# Side-chain replacements in a minibinder against a Treponema YokE-like PH domain-containing protein

The target was a YokE-like PH domain-containing protein from Treponema.

Target sequence: MNEERKQFFIELEKKIGDAVEELEFVCINADKKTYAALSLVSSRSELWGLLVFCAHGLYFYVSPSENFMAQMFREMTHGKKPSEQLIDFGRIEAFETELPPKKWYNIFFTDVKHRVDASFALEKNRYYFTMTTLAPAAGVQERIQKKLRGISAST

Starting binder sequence: MEKFSNQPIRILKFMVEEVVELYKKGEISKGEALKLIKSALAQFGGDDPEEAKKLYREVKEALLKE

Predicted structure:
Amino acid sequence: MNEERKQFFIELEKKIGDAVEELEFVCINADKKTYAALSLVSSRSELWGLLVFCAHGLYFYVSPSENFMAQMFREMTHGKKPSEQLIDFGRIEAFETELPPKKWYNIFFTDVKHRVDASFALEKNRYYFTMTTLAPAAGVQERIQKKLRGISAST
Amino acid sequence: MEKFSNQPIRILKFMVEEVVELYKKGEISKGEALKLIKSALAQFGGDDPEEAKKLYREVKEALLKE
């Protein structure tokens, strides 16, 4: 791990207040109602962020970012720059993850090896979204479940 | 909340490094790698468009030489 990555980990630990063990680059794909239920803001159905595995928690971090068109519009309107987002996934009620089912048609969809299906409860509703993982989804999904079990056992 | 001016580009660089490594390990195809980088650029490229373009060119060249 180079010096730039080490400094980035240190900055994340300060923001979160928990020791960072691992990161995974993840793209959430969700509709607007689901983003609102996650307390996340996205102008698109896709939202890249970092799934941060900490000593005592599991977090989703989104950097302050904007596409080129949004930047131009903000400059023209004197609008606010987007802010970073940090969501505690470890405190989401009934948070479940699973791998897509192994079916014959899945051999035609290369994205399946990098997709985790997710769902959670909020105010008696259940919301669904997917995560595209850079690393193979099986390993990421296993680490998510292990972390969630660890957080639950500690409370 | 204070914004770090180069934060999206730092994340993009880290993502590019990981995507290239996954390709070299045979875990993703060249097409999948380019698709992932394009998706990331749509979110992270606006803060420093010239650096984002440079990164994209570097990835394309690295993947094409393989």

Every structure and binding outcome reported here was predicted by computation, not measured.

1. The binder mutant Pro8Leu + Leu22Met had a much lower predicted affinity than the starting design, which served as the initial baseline. On the first binder helix, Pro8 had rested against target Ser65 and Leu22 against target Leu134. The mutant could not be placed reliably on the target, so its contacts offered no explanation.

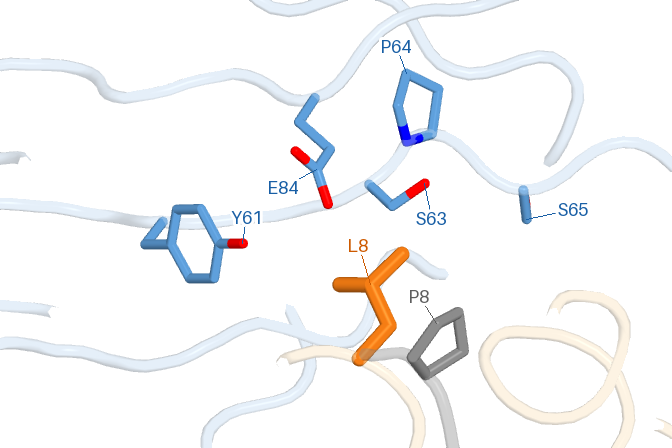
Pro8Leu near target Tyr61, Ser63 and Ser65, with the old side chain in gray, the new one in orange and target residues in blue. The close-ups each come from a single predicted structure, whose polar contacts are dashed; the discussion ignores those that don't recur across predictions.

2. Pro8Ile + Gln43Lys + Gly46Leu was predicted to be strongly destabilizing for binding. Besides the Pro8 contact, the baseline had Gln43, on the second helix, lying against target Leu47 and Trp48 and hydrogen bonding to the Trp48 backbone. Binder loop residue Gly46 had formed a backbone hydrogen bond with target Glu66. No dependable bound structure emerged to show which replacement mattered.

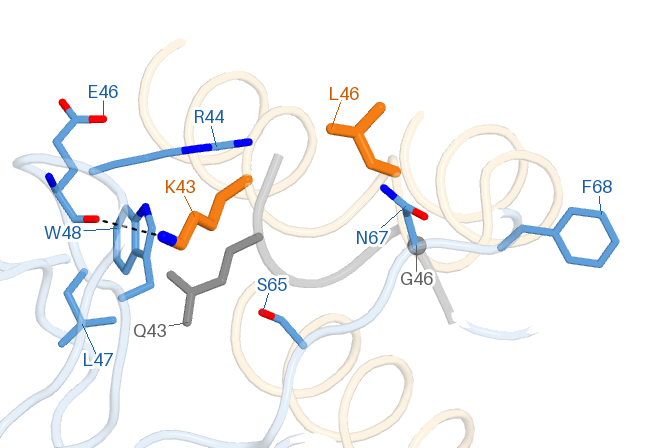
Gln43Lys and Gly46Leu near target Leu47, Trp48, Ser65 and Asn67.

3. Compared with the baseline, the binder carrying Glu17Asn + Gln43Met showed a large loss of predicted affinity. Asparagine lacks the charge that paired Glu17 with target Arg5, and methionine lacks the amide with which Gln43 bonded to the target backbone. Either loss could have contributed, but the binding mode was too uncertain to tell.

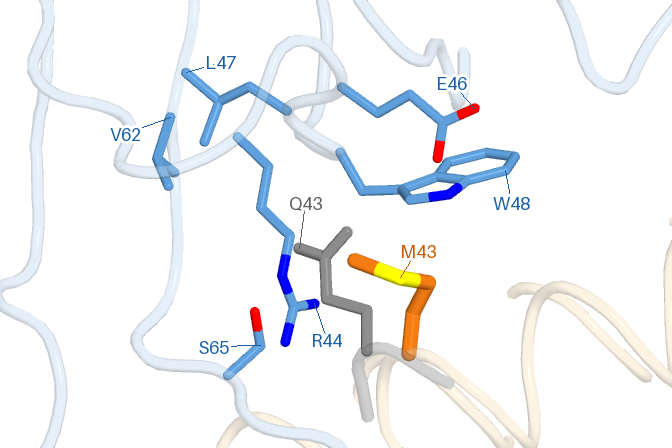
Gln43Met near target Glu46, Leu47 and Trp48.

4. Owing to Phe4Met + Ile11His + Ala40Arg, the modelled complex weakened. Binder position 4 had little contact before or after. Ile11 had packed against target Phe8 and Phe25, whereas His11 left Phe25 and touched Leu50, Tyr61 and Ser63 as well as Phe8. Binder Arg40 reached target Trp48, but binder Phe44 lost hold of it. The more polar histidine may have suited this hydrophobic patch poorly.

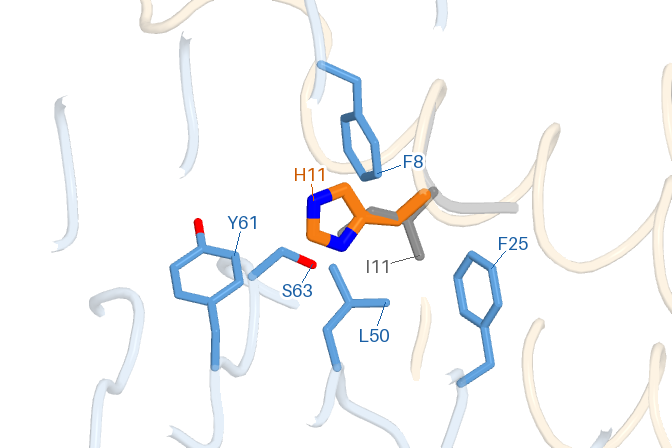
Ile11His among target Phe8, Phe25, Leu50, Tyr61 and Ser63.

5. With Gln7Ile + Gln43Ile, the binder was expected to rank far below the baseline. Gln7 had lain against target Phe8, and the mutant had no trustworthy placement. Every mutant so far that replaced binder Gln43 had behaved this way, which suggested a role for its hydrogen bond, although each also carried other replacements.

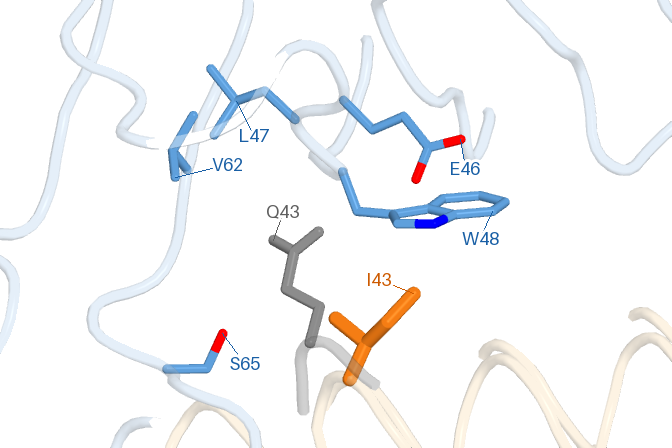
Gln43Ile near target Leu47, Trp48 and Val62.

6. The mutant Phe4Lys + Phe14Tyr roughly matched the baseline in predicted affinity. Binder Lys4 made no lasting contact. Tyr14 kept the packing of Phe14 against target Arg5, Phe8 and Phe25, but lost the Glu4 contact and the backbone hydrogen bond to Arg5. Retaining the aromatic ring was apparently sufficient, and the starting design remained the baseline.

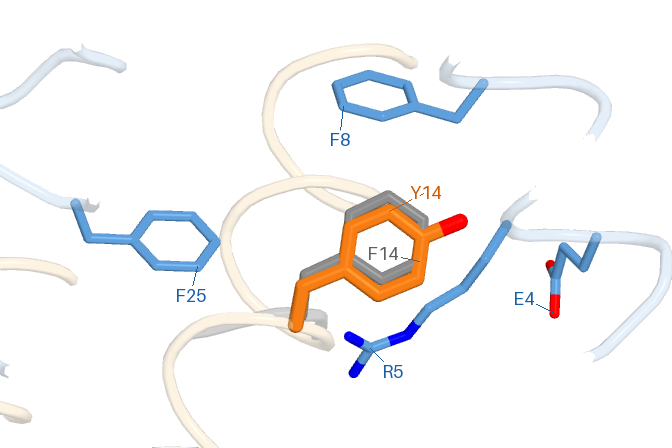
Phe14Tyr against target Glu4, Arg5, Phe8 and Phe25.

7. Glu18Asp + Leu22Tyr + Phe44Tyr was predicted to be stabilizing for binding. Binder Glu18 had sat close to the like charge of target Glu24, whereas the shorter Asp18 formed a salt bridge with target Arg5. Tyr22 covered target Ala135 as well as Leu134, and Tyr44 stayed on target Trp48. Binder Ile11 also reached target Leu50, and binder Lys13 paired with target Glu4. Better charge matching and broader packing plausibly both helped. All three replacements entered the baseline.

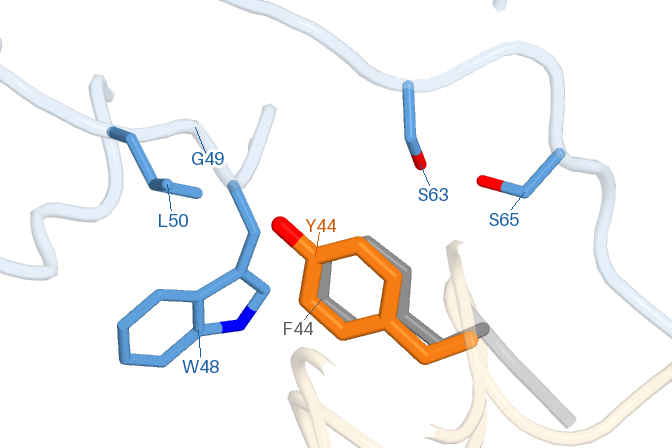
Phe44Tyr beside target Trp48, Leu50 and Ser63.

8. Relative to this baseline, the binder carrying Lys13Asn + Leu36Trp + Tyr44Ile showed a large drop in predicted affinity. Asn13 gave up the salt bridge to target Glu4. Leu36 had packed on target Trp48 and Leu134, while the bulkier Trp36 left Trp48 and spread over Phe25, Val26 and Thr132 to Leu134. Ile44 touched target Trp48 and Ser65. Binder Met15 lost target Leu134, and binder Ser39 lost its hydrogen bond to Trp48, suggesting that the central packing had been disturbed.

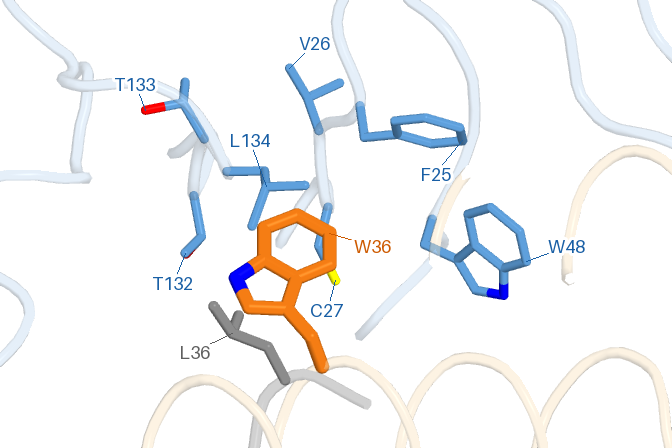
Leu36Trp among target Phe25, Trp48, Thr132 and Leu134.

9. As a result of Glu27Gln + Glu32Asn, the modelled complex strengthened. Binder Glu32 had been close to the negative charge of target Asp111, and neutral Asn32 packed against that residue instead. In the binder loop, Gln27 kept the contact with target Pro136 and added a backbone hydrogen bond to target His114. Relief of charge repulsion was a likely contributor. Both replacements were carried forward.

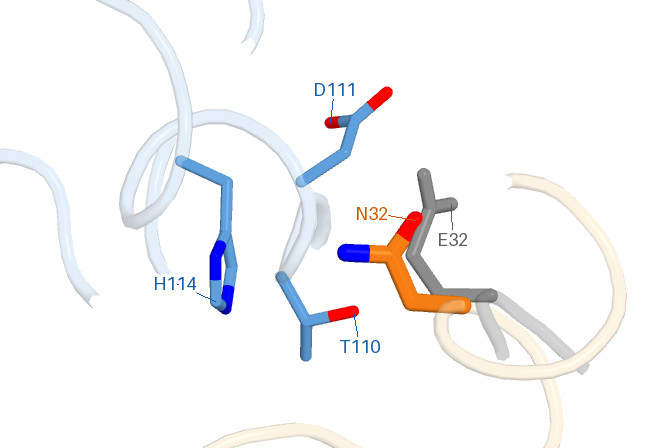
Glu32Asn near target Thr110, Asp111 and His114.

10. With Glu17Arg + Tyr22His, the binder was expected to rank alongside the baseline. Arg17 traded the salt bridge with target Arg5 for contact with target Met1, and binder Phe14 lost its backbone bond to Arg5. His22 covered target Leu134 and Ala135 as tyrosine had. The Glu17 salt bridge thus seemed dispensable here, perhaps because binder Asp18 also paired with Arg5. Neither replacement was kept.

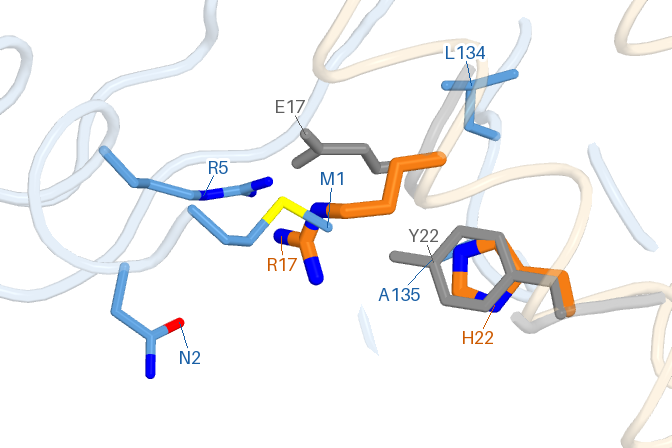
Tyr22His and Glu17Arg near target Met1, Arg5, Leu134 and Ala135.

11. The mutant Glu2Lys + Ile11Leu + Gln43Val had a lower predicted affinity than the baseline. Binder position 2 stayed out of contact, and Leu11 met the same target residues as Ile11, namely Phe8, Phe25 and Leu50. Val43 still touched target Trp48 but lost the hydrogen bonds that Gln43 had made to the Trp48 backbone and to Ser65. Binder Ser39 also lost its bond to target Glu46. These losses may have outweighed new polar contacts with target Asn2 and Glu4.

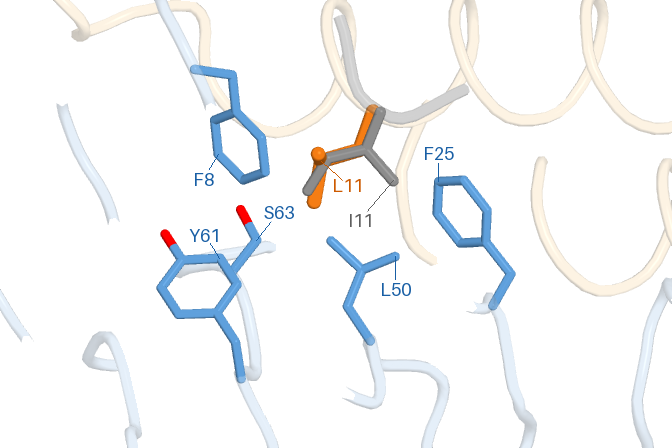
Ile11Leu among target Phe8, Phe25 and Leu50.

12. Asp18Glu + Tyr44Arg was predicted to be strongly destabilizing for binding. Glu18 retained the salt bridge to target Arg5 and added contact with target Phe25. Arg44 abandoned target Trp48 and hydrogen bonded to target Ser63. Loss of aromatic packing was the more visible cause, although a cost from the longer acid at position 18 could not be excluded.

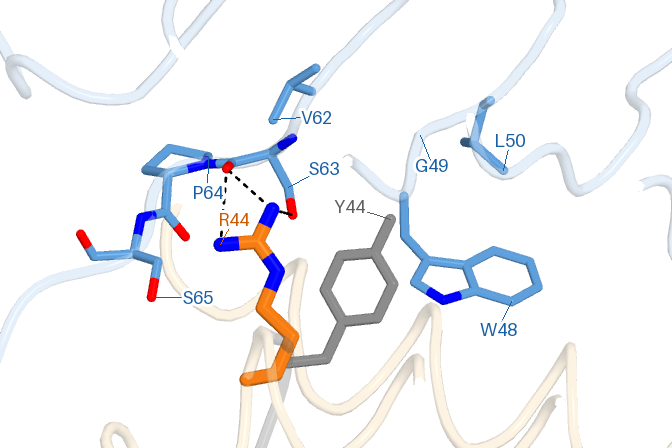
Tyr44Arg near target Trp48, Ser63 and Ser65.

13. Compared with the baseline, the binder carrying Glu2Leu + Val19Ile + Lys35Ala showed a loss of predicted affinity. Leu2 only grazed target Lys15, and Ile19 packed on target Leu134 as valine had. Ala35 removed a salt bridge with target Asp111, and binder Asn32 shifted from Asp111 to a hydrogen bond with target Thr110. Losing the positive charge beside Asp111 was a plausible cause.

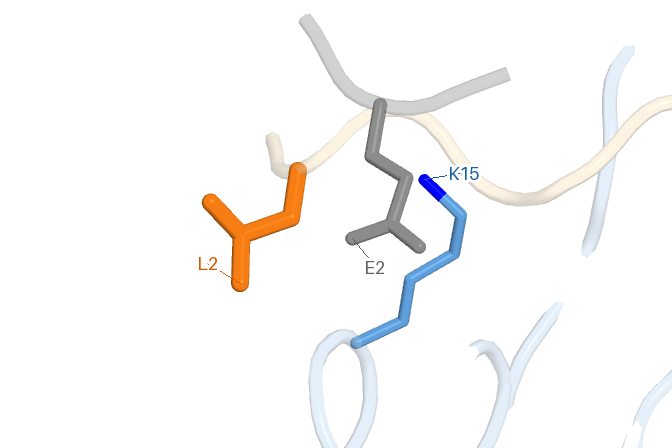
Glu2Leu near target Lys15, with the old binder laid onto the new pose.

14. Following Ser29Asp + Asn32Ser, the modelled complex held about as well as before. Binder loop residue Ser29 had only brushed target Thr110, whereas Asp29 packed against it and formed a hydrogen bond. Ser32 also bonded to Thr110, in place of the Asn32 contact with target Asp111. This edge appeared to accept either neutral polar residue at position 32. The baseline was unchanged.

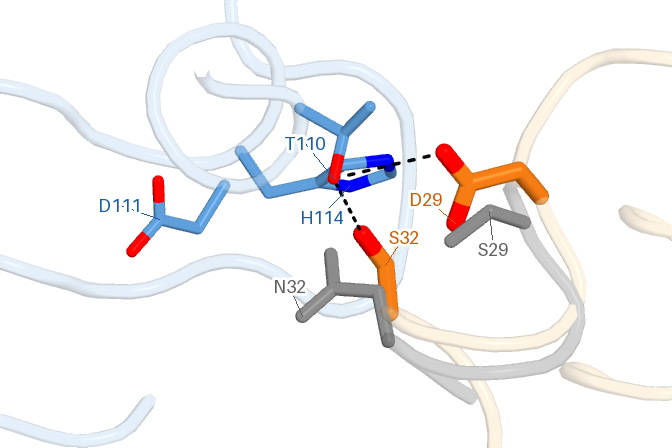
Asn32Ser and Ser29Asp near target Thr110, Asp111 and His114.

15. With Gln7Glu + Phe14Tyr + Ala42Asn, the binder was expected to rank above the baseline. Gln7 had by then been packing against and hydrogen bonding to target Tyr61. Glu7 kept these contacts and added a salt bridge to target Lys15, a hydrogen bond to Ser63, and packing on Phe8 and Ser63. Tyr14 reproduced the contacts of Phe14, and binder position 42 remained marginal, near target Arg44. The new carboxylate was the likeliest source of the gain, though it was not tested alone. All three replacements joined the baseline.

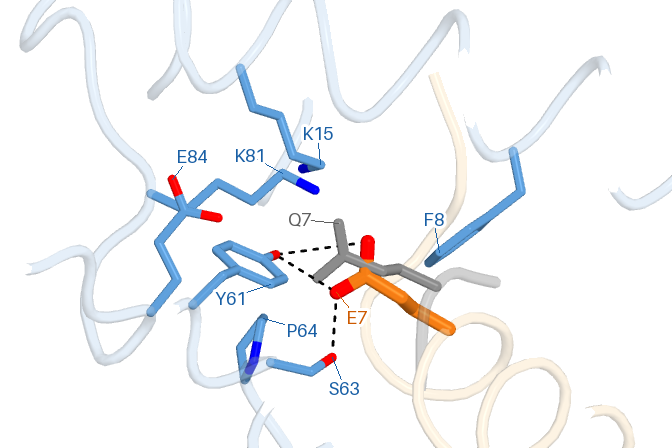
Gln7Glu among target Phe8, Lys15, Tyr61 and Ser63.

16. The mutant Glu7Thr + Tyr44Trp had a lower predicted affinity than the baseline. Short, uncharged Thr7 lost all the steady contacts of Glu7, including those with target Lys15, Tyr61 and Ser63. Trp44 stayed on target Trp48, reached Phe25 and hydrogen bonded to Ser63. Its extra contacts apparently did not make up for the lost polar network.

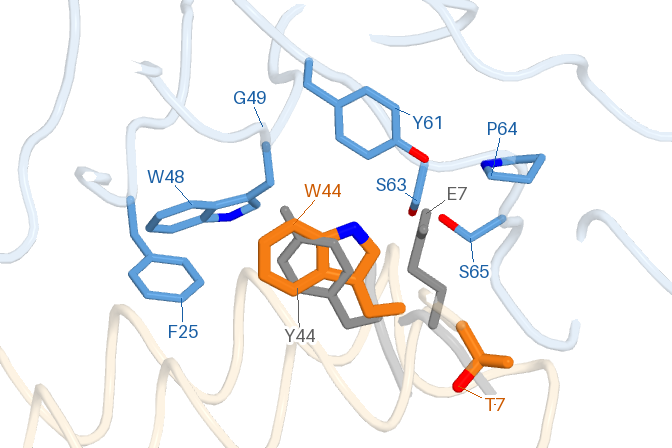
Glu7Thr and Tyr44Trp near target Phe25, Trp48, Tyr61 and Ser63.

17. Glu2Asp + Gln27Asp + Tyr44Lys was predicted to be destabilizing for binding. Asp2 made no steady contact, and Asp27 kept the contacts of Gln27 with target His114 and Pro136. Lys44 left target Trp48 for Ser63 and Ser65, while binder Glu7 lost its bond to Ser63. Nearby binder residues gained contacts with target Glu66, Phe68 and Lys81, but these seemingly did not compensate for the missing ring on Trp48.

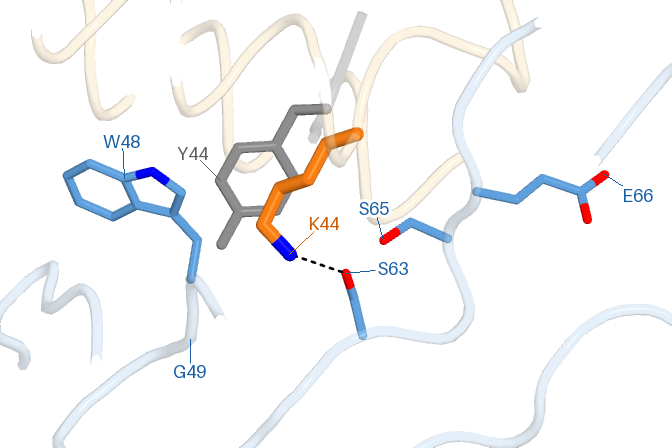
Tyr44Lys near target Trp48, Ser63 and Ser65.

The best design overall was mutant 15, which carried Gln7Glu + Phe14Tyr + Glu18Asp + Leu22Tyr + Glu27Gln + Glu32Asn + Ala42Asn + Phe44Tyr. It was predicted to bind far better than the starting design, and its interface was modelled with confidence.

Final binder sequence: MEKFSNEPIRILKYMVEDVVEYYKKGQISKGNALKLIKSALNQYGGDDPEEAKKLYREVKEALLKE

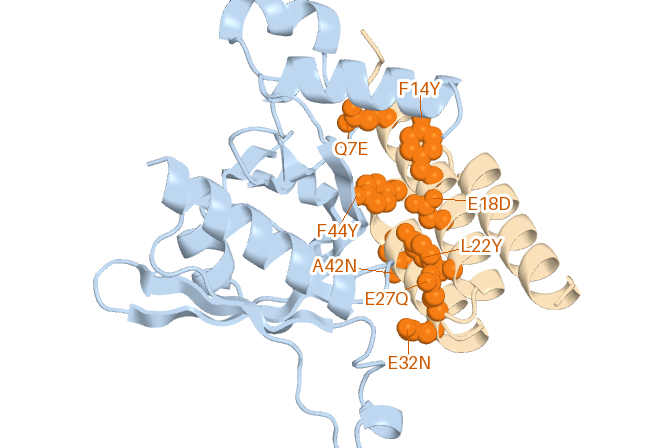
The final complex, with the target in pale blue, the binder in pale orange and side chains that differ from the start as orange spheres.

Because replacements were always made in groups, the preferences at individual positions remained inferences. The predictions favored a hydrophobic center covering target Phe8, Phe25, Trp48, Leu50 and Leu134. The binder supplied this with Ile11, Phe or Tyr at 14, Met15, Val19, Leu36, Tyr or His at 22, and Tyr44. Binder Gln43 and Ser39 added hydrogen bonds around target Trp48.

Around that center, the predictions favored complementary charges: binder Glu7 facing target Lys15, Tyr61 and Ser63, Asp18 facing target Arg5, and Lys35 with a neutral polar residue at 32 beside target Asp111. Binder positions 2, 4 and 42 contributed little direct contact.

The predictions argued against acidic side chains close to target Glu24 or Asp111, and against replacing binder Pro8 or Gln43, since every such mutant fared worse. Histidine at 11, tryptophan at 36 and non-aromatic residues at 44 likewise appeared only in mutants predicted to bind more weakly, even where they made new contacts.